The target was an ArnR1-like winged helix-turn-helix domain-containing protein from Thermoprotei. Its site was a largely helical surface, where aromatic and aliphatic side chains lay among charged and polar ones.

Target sequence: MDKRSNSISIDLNVIFRILDVISDQQPHIVNEITAKAGLSKATAVKYIPLLELLGLVEIRGRKPKRVLITEKGLRIYTEMLKLYGLLGIQVP

Starting nanobody (VHH) sequence: QVKLEESGGGSVQTGGSLRLTCAASGRTSSLRYVGWFRQAPGKEREFVSGIHLRVGLAGYADSVKGRFTISRDNAKNTVDLQMNSLKPEDTAIYYCAAARRPVFALRAGDYEYWGQGTQVTVSS

Predicted complex (target, then binder):
């Protein structure tokens, strides 16, 4: 088909919505994040491990897993707020 | 439902200071941003200052930079505007406004909740 089948497709708005939910710096379970961010389960399963890999969240415990924003995650969230503000874009 | 209530307005001489407080009550956990706007007689309502409640990112209109400081107290659900070095041109009704949207918003139309306003008068 083409080279696009090999590229990583990352929706920055999804990242922003997850970080926004957890920006209170409290532990959140995955189902809560999914509901509050307006995400499907499939999207959450894809993105939460990606955020951990990128160092934006820390995952603690099992059954349930608890997601906590990192200092890097807060910095990225803040930079995204600045960027959206400069662009004049409303994020749903 | 969110309710906003301003306090701290009044009269002061040029060079004086006032501290405005915006107290939020109700479903405040959904809020992300609080802004202060002001409206002088015969003028349109204009942005003064705003603060993001989760990260504390603050913004200021050019006319107030260096003189006004916005701060938040999430435990009390309040946002304060410390106004120093006041000028007659700062005379206006000051309004607190709040939004659930996570972006930094400078336009009055982007805010969902509004207080009733508090008068600030700066005399010569």
């Amino acid at each position: 088909m083409d080279k696009r089948s090999n590229s990583i497709s990352i929706d920055l708005n999804v990242i922003f919505r997850i970080l926004d939910v957890i920006s209170d710096q409290q532990p959140h379970i995955v189902n809560e994040i999914t509901a509050k961010a307006g995400l499907s389960k499939a999207t959450a399963v894809k993105y939460i491990p990606l955020l951990e890999l990128l160092g934006l969240v820390e995952i603690r415990g099992r059954k349930p897993k608890r997601v906590l924003i990192t200092e890097k995650g807060l910095r990225i969230y803040t930079e995204m707020l600045k960027l959206y503000g400069l662009l004049g874009i409303q994020v749903p | 439902q969110v309710k906003l209530e301003e306090s701290g307005g009044g009269s002061v001489q040029t060079g004086g200071s006032l501290r405005l407080t915006c107290a939020a009550s109700g479903r405040t956990s959904s809020l992300r941003y609080v802004g202060w706007f002001r409206q002088a007689p015969g003028k349109e309502r204009e942005f003064v200052s705003g603060i993001h409640l989760r990260v504390g990112l603050a913004g200021y209109a050019d006319s107030v930079k260096g003189r006004f400081t916005i701060s938040r107290d999430n435990a009390k659900n309040t946002v304060d505007l410390q106004m120093n070095s006041l000028k007659p041109e700062d005379t206006a009704i000051y309004y607190c406004a709040a939004a659930r949207r996570p972006v930094f918003a400078l336009r009055a139309g982007d805010y969902e909740y509004w207080g009733q306003g508090t008068q600030v008068t700066v005399s010569s």

Numbering runs sequentially along each chain and follows no antibody scheme. All structures and changes in binding were computed, not measured.

At the start, binder Arg32 in CDR1 formed a salt bridge with target Asp20. In CDR2, Arg54 engaged target Asp20, Ser23 and Asp24, while binder His52, Val55 and Leu57 lay along target Tyr77, Leu81 and Lys82. In CDR3, Pro102 met target Phe16, Val103 rested on target Tyr84 and Val91, and Asp110 hydrogen-bonded to target Gln90. Each trial was made from, and compared with, the best design so far, called the template.

According to the structural model, the first trial, R32G/A99G/P102G, greatly decreased binding. No reliable pose emerged. The swaps removed the charge that paired with target Asp20 and the ring that lay against target Phe16, whereas binder Ala99 had made no steady contact. Three new glycines may also have loosened the loops, but these effects could not be separated.

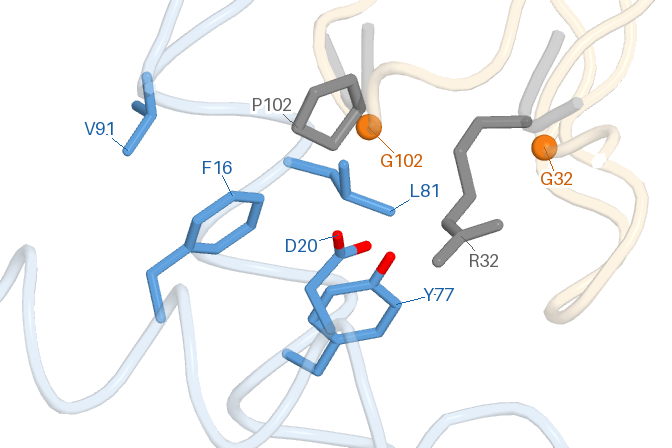
The R32G and P102G swaps near target Phe16, Asp20 and Tyr77, with old side chains in gray, new ones in orange and target residues in blue. These views use one predicted model apiece and draw its polar contacts as dashes; the text follows the consensus of the predictions, so the two can differ.

For L57F/P102S/V103T, the prediction was that binding went down. Binder Phe57 kept the contact with target Lys82, and Ser102 stayed against target Phe16 while adding hydrogen bonds to target Asp20 and Tyr77. Binder Thr103, however, lost valine's packing against target Tyr84 and only grazed the surface. The new hydrogen bonds perhaps failed to repay the cost of taking polar groups out of water.

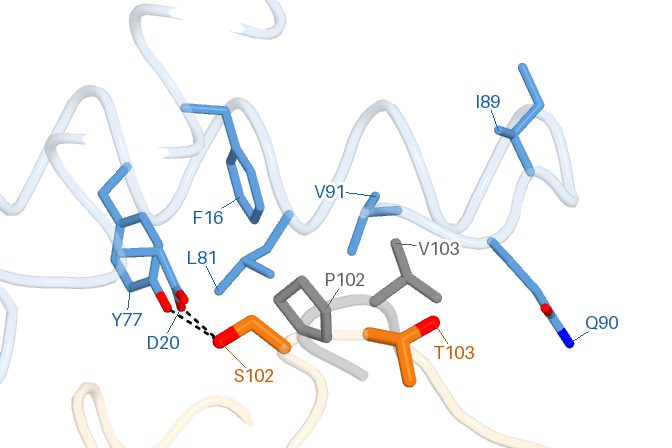
The P102S and V103T swaps with target Phe16, Asp20, Tyr77 and Val91.

The next trial examined L57A/R101K/D110N, which was predicted to reduce binding. Binder Ala57 no longer reached target Lys82, and binder Asn110 lost the aspartate's hydrogen bond to target Gln90. Lys101 of the binder brushed that glutamine just as arginine had, so the two lost contacts were the likelier causes.

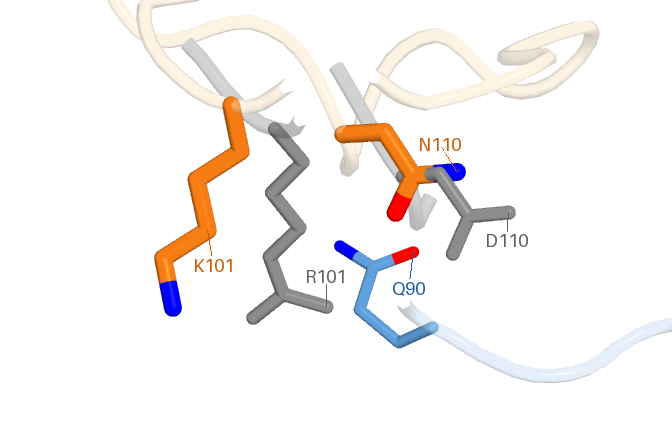
The R101K and D110N swaps beside target Gln90.

Variant H52A/L106K, modelled against the target, showed a gain in affinity and became the template. Binder His52 had hydrogen-bonded to target Tyr77 and pressed against both it and Leu81; alanine only skimmed the leucine. Binder position 106 made no steady contact before or after. Meanwhile, binder Pro102 gained packing against target Leu81. A smaller residue at 52 may have let CDR3 settle closer, although neither swap was tested alone.

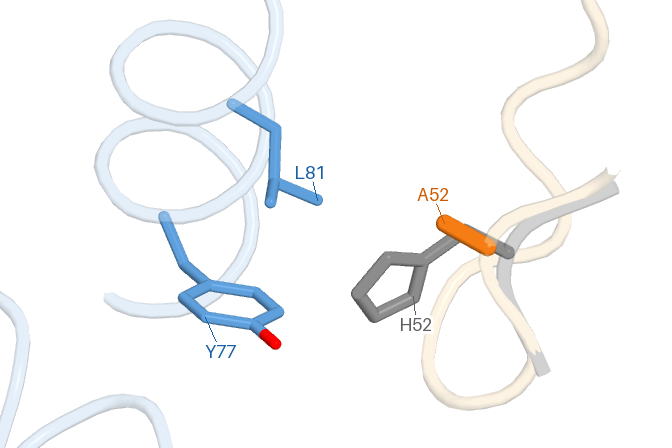
The H52A swap beside target Tyr77 and Leu81.

In the structural model, F104Y decreased binding. The template's Phe104 lay against target Leu81 and Gly85. With tyrosine, the nanobody took a different pose, and the ring met target Ile48, Pro49, Glu52, Ile59 and Lys65 instead. Since the swap added only a hydroxyl, the original nonpolar patch probably had little room or no partner for that group.

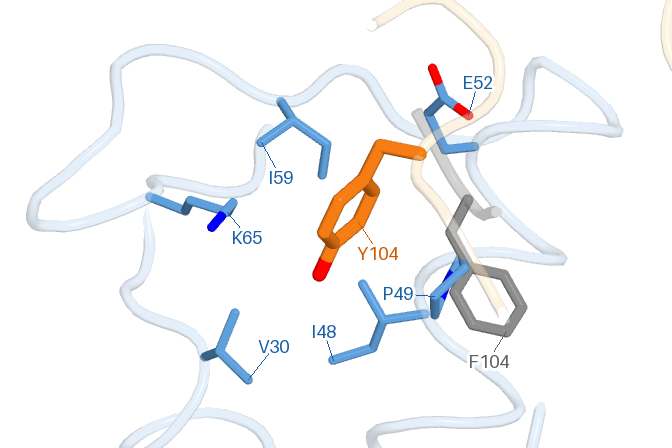
The F104Y swap near target Ile48, Pro49, Glu52, Ile59 and Lys65, with the old binder laid onto the new pose.

The call for R54Y was that predicted binding fell sharply. Binder Arg54 had hydrogen-bonded to the backbone of target Asp20 and to target Ser23, while lying against target Ser23 and Asp24. With tyrosine, the nanobody could not be placed with confidence. A rigid, neutral ring presumably could not replace a flexible, positive hydrogen-bond donor at this acidic edge.

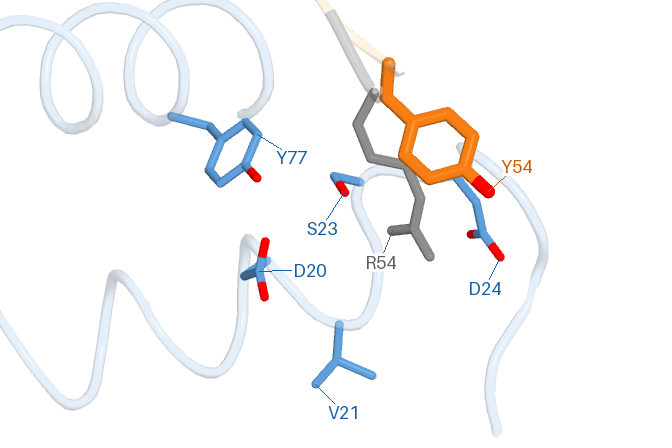
The R54Y swap with target Asp20, Ser23 and Asp24.

Next came R54T/R101H/F104Y, and the calculation indicated reduced binding. The pose changed: binder Thr54 made none of arginine's hydrogen bonds and only brushed target Ile8, while binder His101 lost a faint contact with target Val91. Binder Tyr104 occupied the same alternative patch as before, consistent with the tyrosine driving the move.

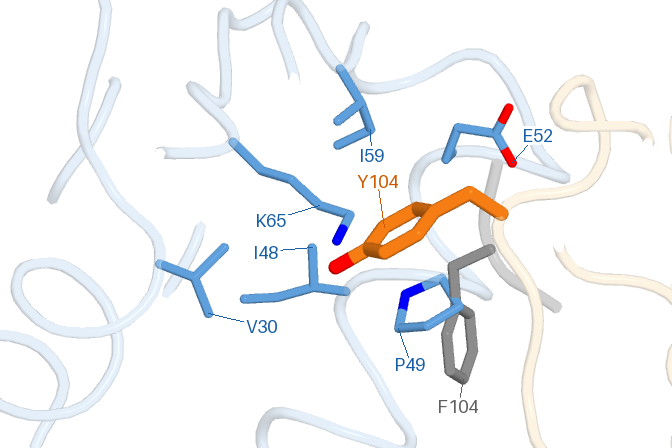
The F104Y swap among target Ile48, Pro49, Glu52, Ile59 and Lys65, with the old binder superimposed on the new pose.

Variant V103H/F104L showed about the same computed affinity as the template and was not carried forward. Binder His103 leaned on target Gln90, which valine had only grazed, while binder Leu104 kept target Gly85 but lost target Leu81. The gain and the loss may have cancelled.

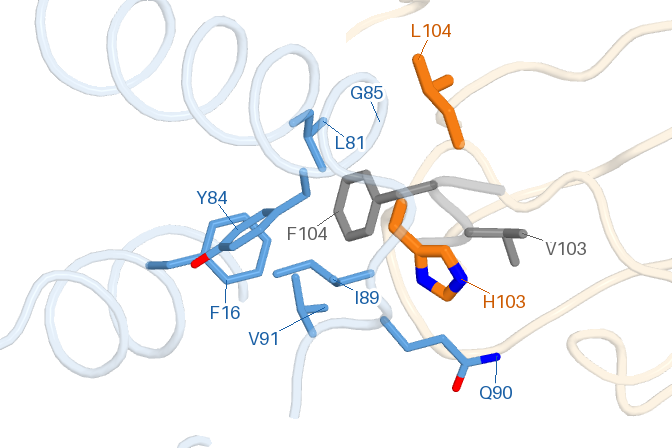
The V103H and F104L swaps with target Leu81, Gly85 and Gln90.

According to the model, Y111F increased binding, and the swap joined the template. Neither residue at binder position 111 touched the target steadily. Yet the backbones of binder Pro102 and Phe104 gained hydrogen bonds to target Gln90, and the Phe104 ring reached target Phe16. Removing the hydroxyl thus seemed to act indirectly, perhaps by changing how CDR3 sat.

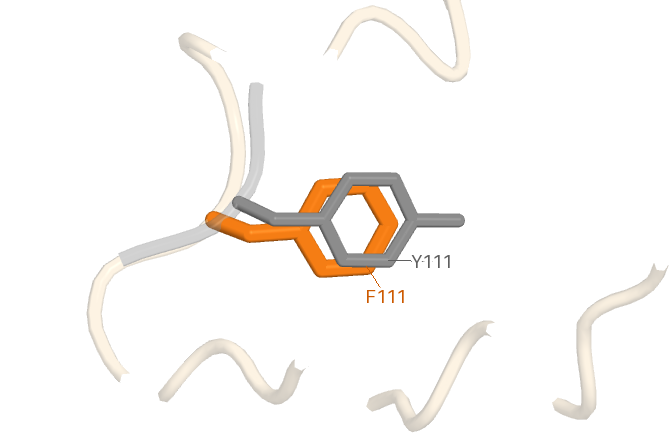
The Y111F swap, with no target residue close enough to be drawn.

For L31I/A58T/F104I, predicted binding was down. Binder Phe104 had by now nestled among target Phe16, Leu81, Tyr84, Gly85, Gln90 and Val91. Isoleucine kept only a light touch on Gln90, without the backbone hydrogen bond, and binder Pro102 lost its packing against target Asp20. Binder positions 31 and 58 made no steady contact in either form, so the loss of the ring was a plausible but unproven cause.

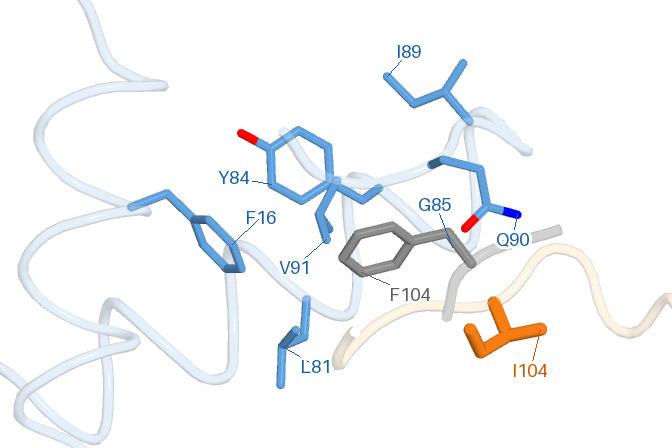
The F104I swap with target Phe16, Leu81, Tyr84 and Gln90.

The following trial examined Y33V/A52N/F104I, which was predicted to enhance binding. All three swaps entered the template. Binder Asn52 fitted against target Leu81 more fully than alanine had, while position 33 remained without steady contact. Binder Ile104 gave up the phenylalanine's contacts, but this time its neighbours took up others: Arg101 packed against target Gln90, and Val103 against target Tyr84. The backbone hydrogen bond to target Gln90 now came from binder Val103 instead of Pro102 and Phe104.

F104I had therefore appeared in both a predicted loss and a predicted gain. Its accompanying swaps apparently determined whether the loop found another way to cover the site.

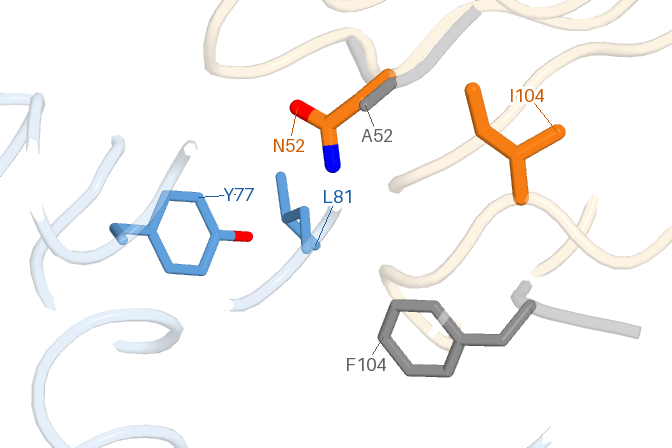
The A52N and F104I swaps with target Tyr77 and Leu81, the old binder laid onto the new pose.

Variant R101G/V103M, modelled against the target, showed a large loss in affinity. Binder Gly101 had no side chain to rest on target Gln90. Binder Met103 reached target Leu81 and Tyr84 but lost both the packing and the backbone hydrogen bond at target Gln90, and binder Pro102 came away from target Leu81. Releasing the glutamine from two sides probably outweighed anything the longer side chain added.

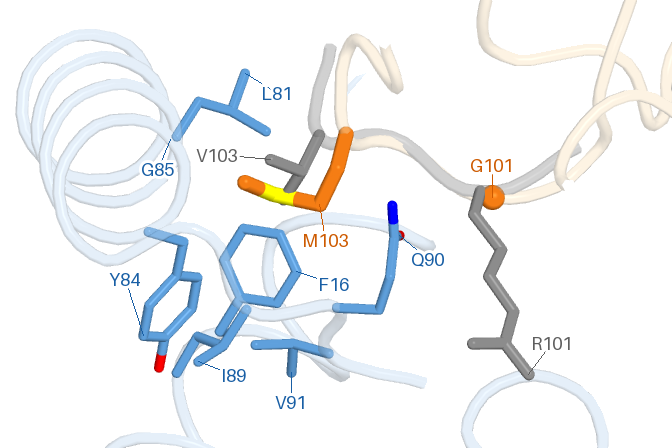
The R101G and V103M swaps near target Leu81, Tyr84 and Gln90.

In the structural model, R54M/V55L/V103I greatly decreased binding. No dependable pose was found. Methionine lacked the charge and donor groups that binder Arg54 had presented to target Asp20 and Ser23, echoing the earlier swaps there. Extra bulk at binder position 55, against target Tyr77, or at 103, against target Tyr84 and Gln90, may also have contributed.

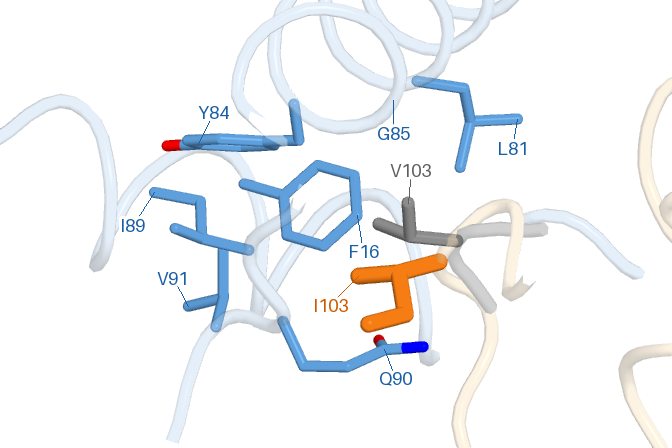
The V103I swap near target Phe16, Tyr84 and Gln90, with the variant laid onto the earlier design's pose.

The call for L57V was that predicted binding stayed roughly flat, so the template kept leucine. Binder Val57 retained target Leu81 and Lys82 and added target Thr78. Elsewhere, binder Val103 gained target Phe16 as binder Pro102 lost target Leu81. Either branched aliphatic side chain seemed adequate along this helix.

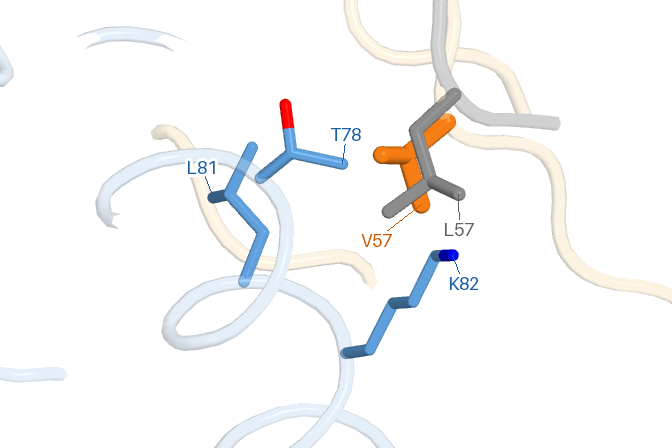
The L57V swap beside target Thr78, Leu81 and Lys82.

Next came R32K/V103L/A105M, which was computed to reduce binding. Binder Lys32 preserved the salt bridge to target Asp20 but not arginine's packing against it. Binder Leu103 touched target Leu81, Tyr84 and Gln90 but lost the backbone hydrogen bond, while binder Met105 rested on that glutamine more fully than alanine had. As in the variant with Met103, binder Pro102 lost target Leu81, suggesting that a larger neighbour displaced it.

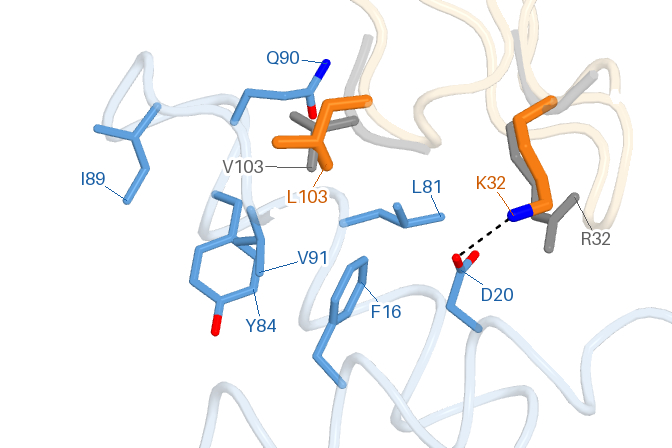
The R32K and V103L swaps with target Asp20, Leu81, Tyr84 and Gln90.

Variant P102N/V103G showed a large loss in predicted affinity. Binder Asn102 kept contact with target Phe16 and Leu81, hydrogen-bonded to target Asp20 and Tyr77, and paired its backbone with that of target Val91. Binder Gly103, however, lost target Tyr84 and Gln90 and scarcely reached Leu81. The new bonds apparently could not offset the missing valine and a more flexible loop.

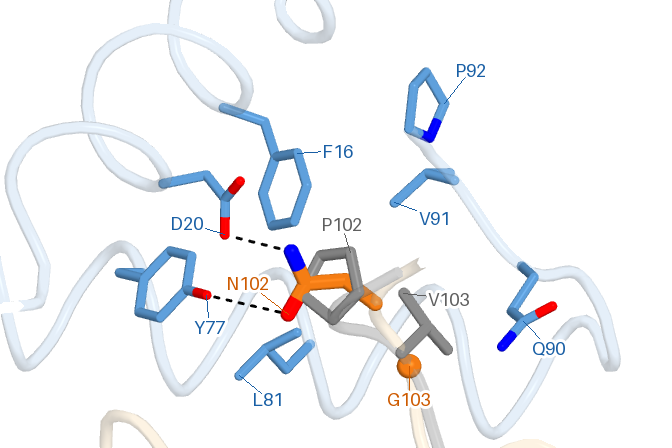
The P102N and V103G swaps with target Phe16, Asp20, Tyr77, Leu81 and Val91.

According to the model, R32Y greatly decreased binding. Binder Arg32 had both packed against target Asp20 and formed a salt bridge with it, and the tyrosine variant had no convincing pose. This single swap isolated the importance of position 32, most likely because a bulky neutral ring could not complement the carboxylate.

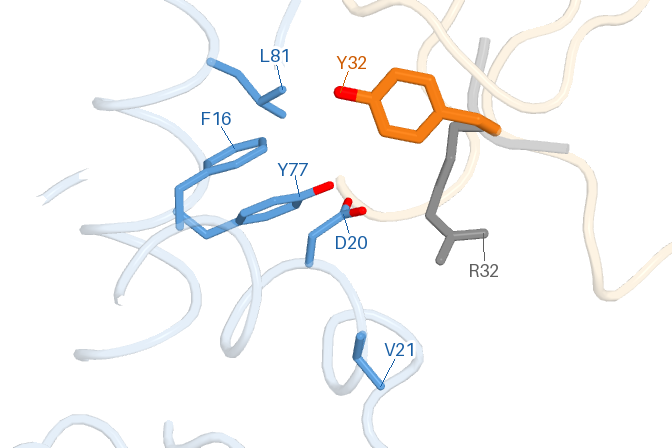
The R32Y swap near target Phe16, Asp20 and Tyr77.

The best design overall was the template produced by Y33V/A52N/F104I. Relative to the start it carried Y33V/H52N/F104I/L106K/Y111F, and it was predicted to bind far better, with a confidently modelled interface.

Final sequence: QVKLEESGGGSVQTGGSLRLTCAASGRTSSLRVVGWFRQAPGKEREFVSGINLRVGLAGYADSVKGRFTISRDNAKNTVDLQMNSLKPEDTAIYYCAAARRPVIAKRAGDFEYWGQGTQVTVSS

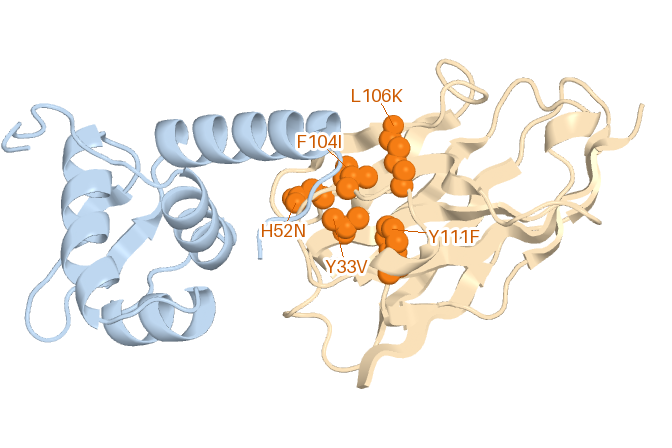
The whole final complex, with the target in pale blue, the binder in pale orange and the side chains that differ from the start as orange spheres.

Taken together, the predictions favored arginine at binder positions 32 and 54, the first pairing with target Asp20 and the second engaging the target's Asp20 backbone, Ser23 and Asp24. Along target Tyr77, Leu81 and Lys82, they favored side chains of modest size: binder Asn52, Val55, and leucine or valine at 57. In CDR3 they favored a rigid Pro102 against target Phe16, Asp20 and Leu81, and a compact Val103 against target Tyr84, with target Gln90 held by binder Arg101 and the Val103 backbone. Binder Phe111 helped without any steady contact of its own.

The changes to avoid were replacing either arginine at 32 or 54 and placing tyrosine at 104. Variants that removed Pro102 or replaced Val103 also fared worse, apart from the roughly neutral V103H/F104L, although those swaps were never tested alone. Extra hydrogen bonds did not improve predicted binding when they came at the expense of this close nonpolar fit.